The starting design is an 87-residue minibinder that lays its first strand alongside the C-terminal segment of a putative bacterial glycosyltransferase and rests a long helix on a largely hydrophobic surface nearby.

Target sequence: MENELISIVVPIYNVENYLRMCLDSIQKQTYTNFECLLINDGSPDNSAEICREYVAKDSRFRYFEKENGGLSSARNLGIECSGGGRTLLL

Starting binder: QNPLTIPAHLRPESNDITVMKDNVIRAIDVETGEVIERQELSPDVYSPEEIEFIKSLGKANAKVKLQIAKDRSEELYERMKRILEAQ

Every structure here, and every gain, loss or lack of change, is estimated by computation rather than measured. Each variant is compared with the reference, the best design so far. Residues belong to the binder unless marked as the target's.

## Variant 1

Q: P12 grazes target Y13, N14 and V15. F53 sits among target I6, I8, Q29, Y31 and F34, and L57 against target I8, I26 and Q29. What do P12->F, F53->K and L57->M do?

A: They are predicted to destabilize the complex greatly. F12 reaches target C22 and M57 trades target I26 for L90, but K53 keeps only target Y31, and the binder shifts. Lysine probably suits the hydrophobic patch poorly, though its effect is not isolated.

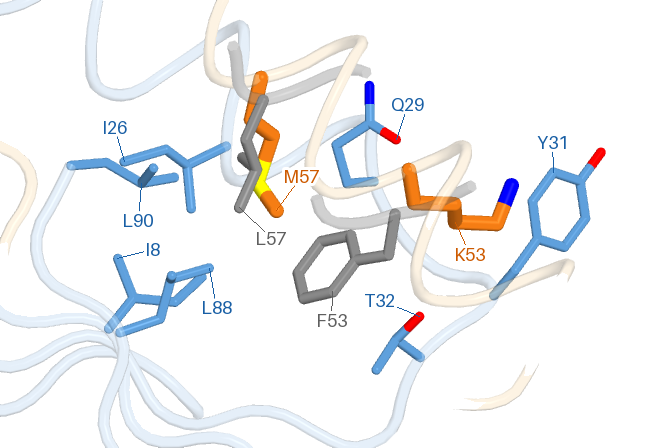
L57->M and F53->K near target I8, Q29 and Y31, with old side chains gray, new ones orange and target residues blue. Dashes in these pictures mark polar contacts in a single prediction; some don't hold up in repeat predictions, and the text doesn't count them.

## Variant 2

Q: Y46 leans on target R86, and helix residue L57 on target I8, I26 and Q29. How do Y46->A and L57->F fare?

A: This variant is far less likely to bind, by the model. A46 loses its contact, F57 exchanges target Q29 for L90, and L4 loses its backbone pairing with target L89. Either the missing tyrosine ring or the added bulk could be responsible.

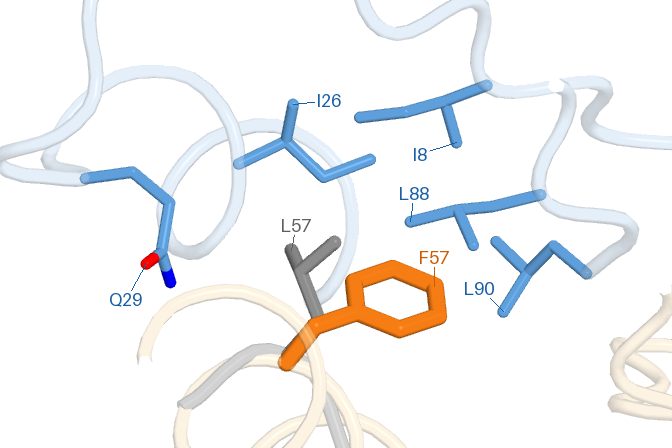
L57->F beside target I8, I26, Q29 and L90.

## Variant 3

Q: Along the helix, L57 meets target I8, I26 and Q29, and I68 meets target Y18. What follows from L57->M and I68->F?

A: The pair is predicted to be damaging. F68 stays on target Y18, while M57 gains target L90 but leaves target I8. Branched leucine may fit here better than flexible methionine.

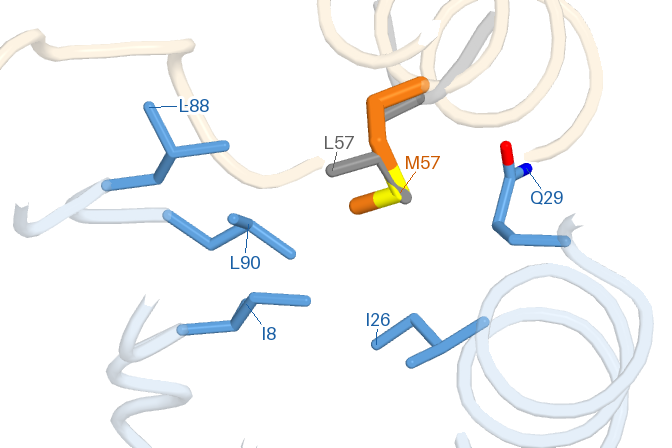
L57->M among target I8, I26, Q29 and L90.

## Variant 4

Q: F53 covers the patch around target I6, I8 and F34, and I68 touches target Y18. What about F53->Q with I68->F?

A: Strong destabilization is predicted. F68 retains target Y18, but Q53 touches only target T30 and Y31. The likely cost is a polar side chain leaving the hydrophobic patch uncovered.

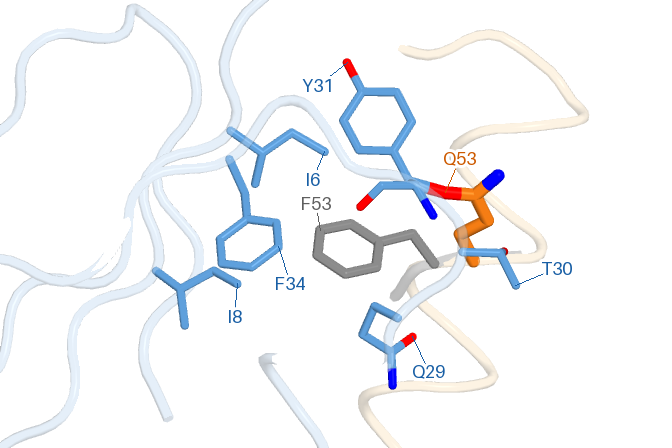
F53->Q with target I6, I8, T30, Y31 and F34.

## Variant 5

Q: Loop residue L10 rests on target V15 and C22. In the helix, I54 contacts target L88 and K63 brushes target M21. What happens with L10->R, I54->S and K63->E?

A: Binding becomes less likely, by the model. R10 and E63 find no lasting partner, S54 hardly reaches target L88, and the binder moves. Losing two hydrophobic side chains plausibly explains this.

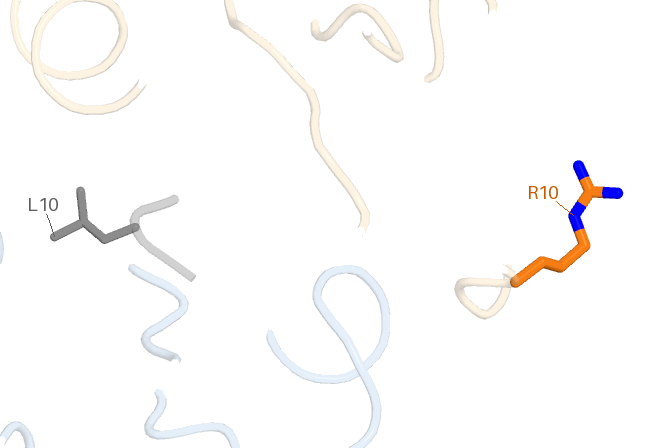
L10->R, with the old binder overlaid on the new pose and no target residue near enough to draw.

## Variant 6

Q: In the first strand, T5 skims target R75 and L89, and P7 skims target R75. The backbone of loop residue V45 hydrogen-bonds to target R86. What do T5->V, P7->D and V45->Y bring?

A: They are predicted to stabilize the complex, and all three enter the reference. The strand realigns, pairing V5 with the backbone of target R86 and L88, and D7 with that of target L88 and L90. D7 also forms a salt bridge with target R75, and Y45 adds packing against target R86. Valine favors strands, and replacing proline frees a backbone NH, so better pairing is a reasonable explanation for the joint gain.

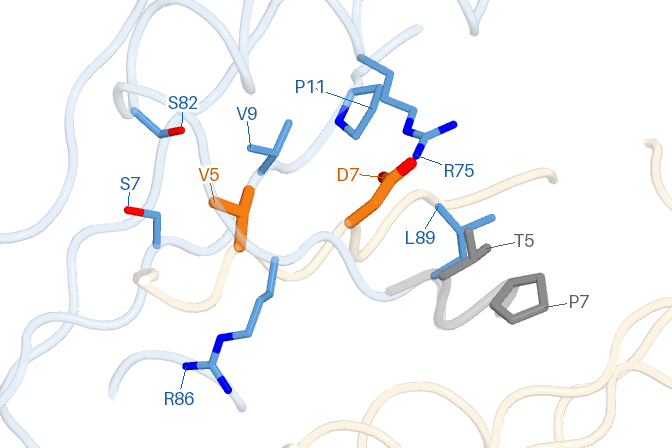
T5->V and P7->D near target S7, R75, R86 and L89, with the old binder overlaid on the new pose.

## Variant 7

Q: Y45 now lies against target R86, while F53 still meets target I6, I8, Q29, Y31 and F34. How do Y45->L and F53->I compare?

A: They are predicted to be tolerated, with no clear change, so the reference stays. L45 keeps the backbone hydrogen bond, and I53 retains target I6, Q29 and Y31. A smaller hydrophobic residue apparently covers enough of the patch.

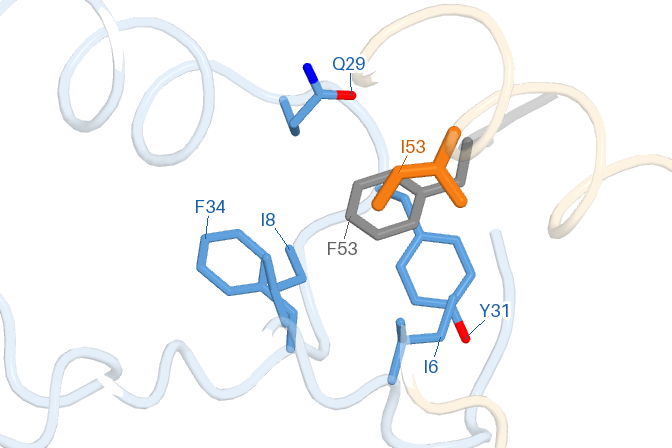
F53->I among target I6, I8, Q29, Y31 and F34.

## Variant 8

Q: Early in the helix, E49 grazes target Y31, and E50 makes a salt bridge with target R86 while close to the like charge of target E4. What comes of E49->D and E50->F?

A: The edits are predicted to destabilize the complex. D49 contacts target Y31 and F50 contacts target I6, R86 and L88, but the salt bridge is gone and the strand slips toward its original pairing. Extra packing seems not to replace the charge pair.

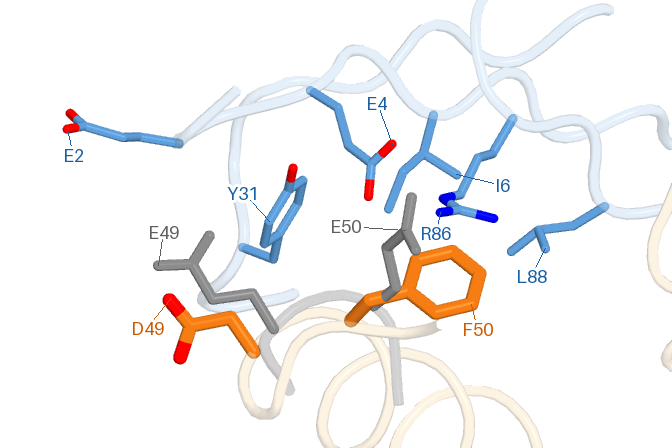
E50->F and E49->D near target E4, I6, Y31 and R86.

## Variant 9

Q: P3 pairs with the backbone of target R86, and F53 fills the patch around target I8 and F34. What is the effect of P3->Q and F53->K?

A: By the model, the variant is less likely to bind. Q3 keeps the pairing and adds hydrogen bonds to target S7 and S82. K53 bonds to the backbone of target Y31 but loses target I8 and F34, which probably outweighs those polar gains.

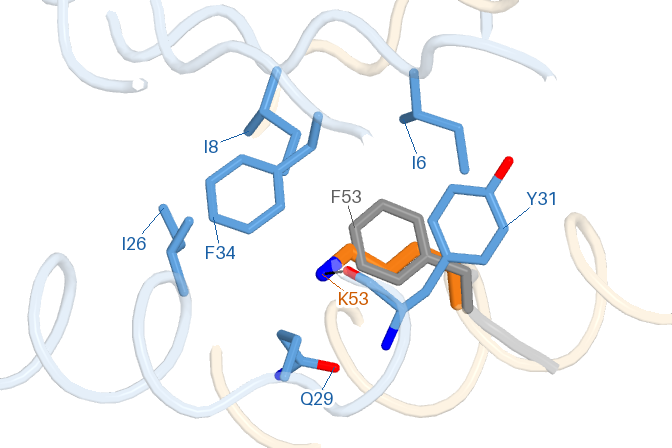
F53->K beside target I6, I8, Y31 and F34.

## Variant 10

Q: Terminal Q1 lightly touches target E4, and E50 sits near that same acid while bridging to target R86. How do Q1->Y and E50->K turn out?

A: They are predicted to be damaging. Y1 only brushes target G83, and K50 lies against target I6 and Y31 without the salt bridge. Attraction to target R86 may matter more than repulsion from target E4.

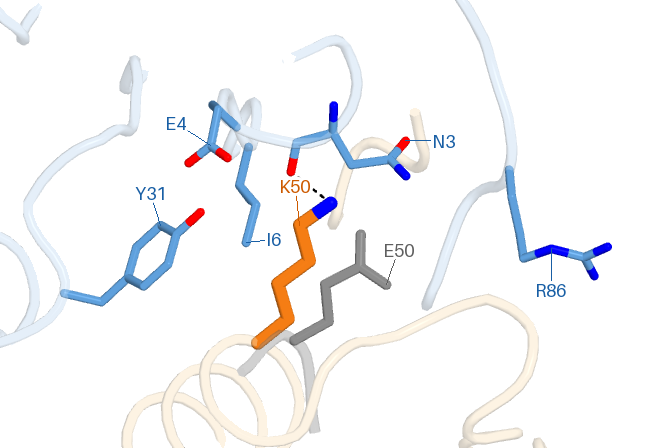
E50->K with target E4, I6, Y31 and R86.

## Variant 11

Q: E50 pairs its charge with target R86, a helical turn from F53 on its hydrophobic patch. What do E50->N and F53->W do?

A: They are predicted to be severely damaging. W53 keeps all of phenylalanine's partners and adds a hydrogen bond to target Q29, while N50 merely skims target I6 and Y31. The lost salt bridge is a likely cause, though tryptophan's bulk may contribute.

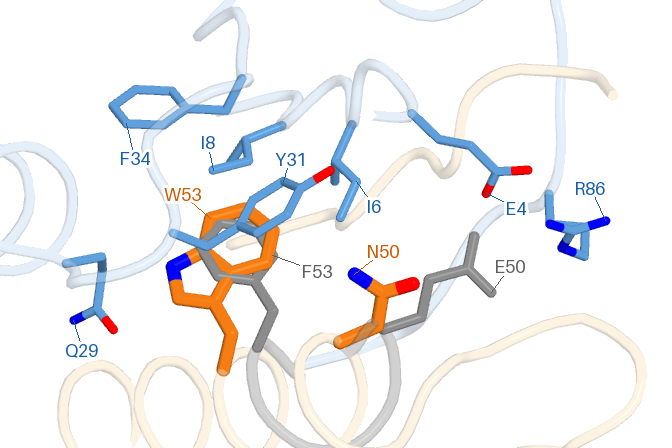
F53->W and E50->N near target I6, Q29, Y31 and R86.

## Variant 12

Q: Loop residues R11 and Y45 touch target L71 and R86 respectively, and F53 covers the patch at target I6 and I8. What follows from R11->I, Y45->D and F53->W?

A: The complex is predicted to be less stable. I11 gains neighbors including target P11 and Y13, W53 adds target L88, and D45 keeps only its backbone bond. The strand reverts toward its original pairing, which may cost more than the new contacts return.

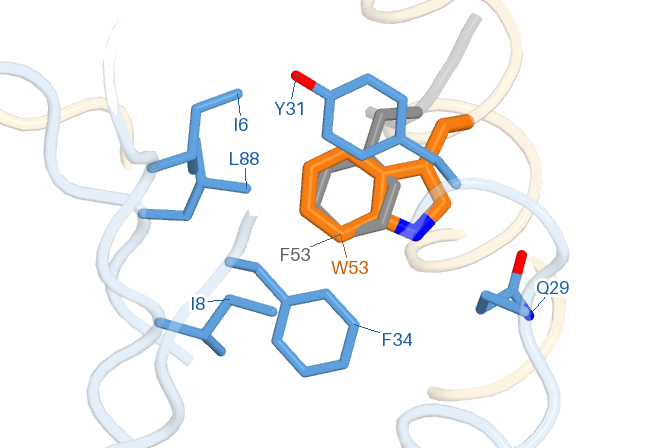
F53->W among target I6, I8, F34 and L88.

## Variant 13

Q: Strand residue L4 rests on target I6 and R86 and pairs with the backbone of target S7. H9 touches target P11 and L71. What about L4->Q and H9->R?

A: The model makes binding less likely. Q4 leaves target I6 and pairs with target T87 instead, while R9 lands near the positive target R75. Both a lost hydrophobic anchor and charge repulsion are plausible causes.

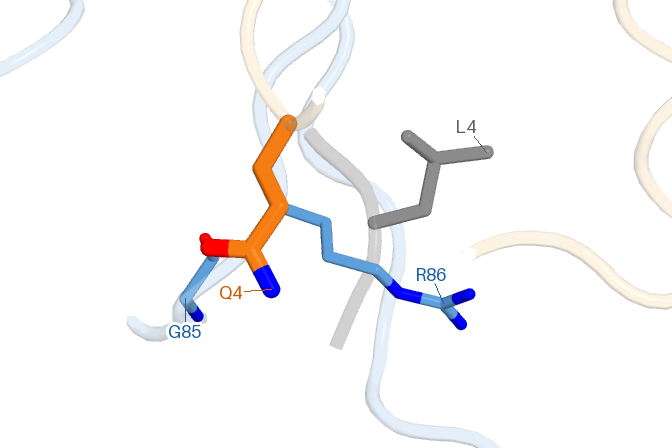
L4->Q near target G85 and R86, with the old binder overlaid on the new pose.

## Variant 14

Q: L4 contacts target I6, S7 and R86, and L10 contacts target V15 and C22. How do L4->H and L10->M fare?

A: These edits are predicted to destabilize the complex. H4 switches its pairing to target T87, M10 moves to target L90, and the binder shifts. With glutamine and histidine behaving alike, leucine at position 4 probably helps keep the strand aligned.

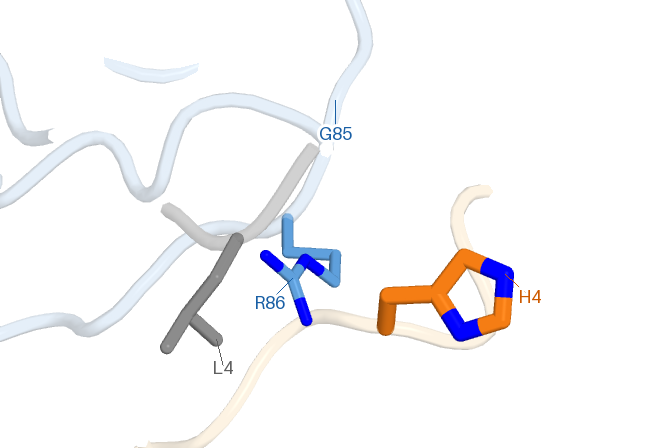
L4->H beside target G85 and R86, with the old binder overlaid on the new pose.

## Variant 15

Q: R11 lies against target L71, and helix residue N61 just reaches target L90. What happens with R11->D and N61->L?

A: The pair is predicted to be advantageous and joins the reference. L61 settles against target L90, while D11 keeps target L71. Better hydrophobic packing may help, as may less positive charge near the helix bearing target R75, but neither edit is tested alone.

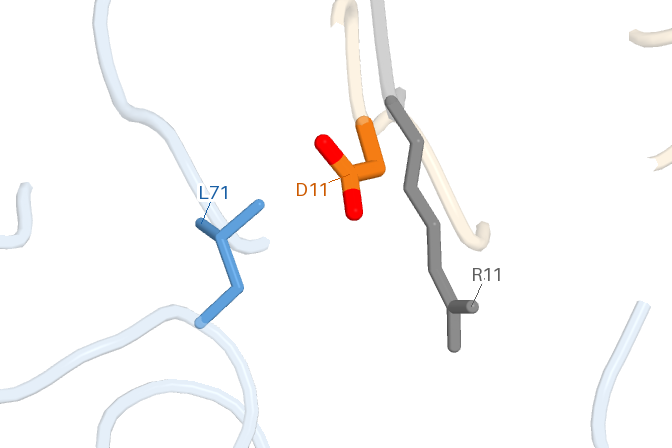
R11->D next to target L71.

## Variant 16

Q: D7 bridges to target R75 and pairs with target L88 and L90. L61 touches target L90, and I68 target Y18. What comes of D7->A, L61->Q and I68->A?

A: The set is predicted to be roughly neutral, and the reference stays. A7 loses the salt bridge but keeps the backbone bonds, Q61 only grazes target L90, and A68 still meets target Y18. This suggests that position 7 works mainly through its backbone and that L61 is dispensable.

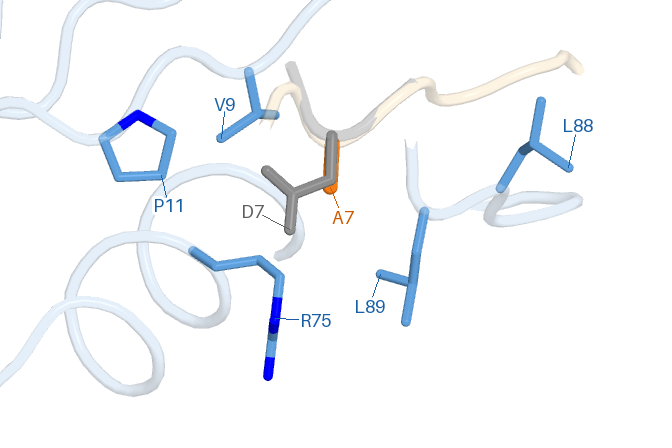
D7->A near target R75, L88 and L89.

## Variant 17

Q: N2 contacts target G85 and R86, I25 in the third strand meets target L88 and L90, and K63 brushes target M21. What do N2->E, I25->V and K63->L do?

A: This variant is less likely to bind, by the model. E2 and V25 have no persistent contact, L63 remains marginal, and the first strand slides toward its original pairing. N2, I25 or both may help hold it in place.

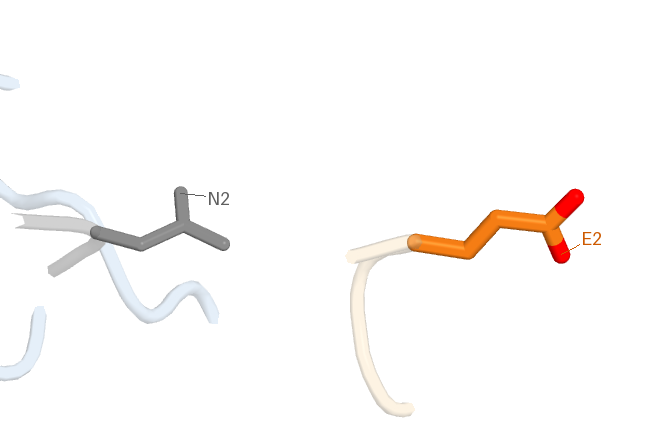
N2->E, with the old binder overlaid on the new pose and no target residue near enough to draw.

## What the target wants

The best design overall is variant 15, which carries T5->V, P7->D, R11->D, V45->Y and N61->L. By the model, it is far more likely to bind than the start, and its interface is predicted with confidence.

Final binder: QNPLVIDAHLDPESNDITVMKDNVIRAIDVETGEVIERQELSPDYYSPEEIEFIKSLGKALAKVKLQIAKDRSEELYERMKRILEAQ

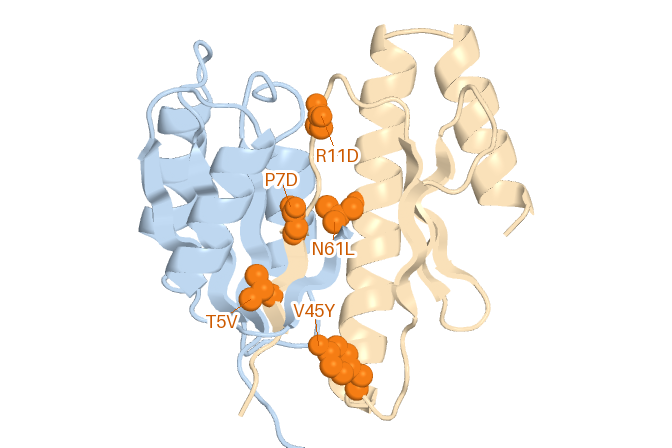
The final complex, with the target pale blue, the binder pale orange and side chains that differ from the start as orange spheres.

The predictions favor a binder strand, positions 4 to 8, whose backbone pairs with target S7 and V9 on one side and target R86, L88 and L90 on the other. That arrangement goes with leucine at 4, valine at 5 and aspartate or alanine in place of proline at 7. N2, L10 and I25 appear to support it, and D11 with L61 is favored as a pair.

On the helix, they favor glutamate at 50 facing target R86, phenylalanine or isoleucine at 53 over target I6 and Y31, isoleucine at 54 and leucine at 57. Positions 45, 61 and 68 seem more permissive.

Since edits always come in groups, the cautions are inferences. The predictions argue against removing the acid at 50, placing lysine, glutamine or tryptophan at 53, using methionine or phenylalanine at 57, or making 4, 10 or 54 polar. They also disfavor gaining side-chain contacts at the expense of the strand's alignment.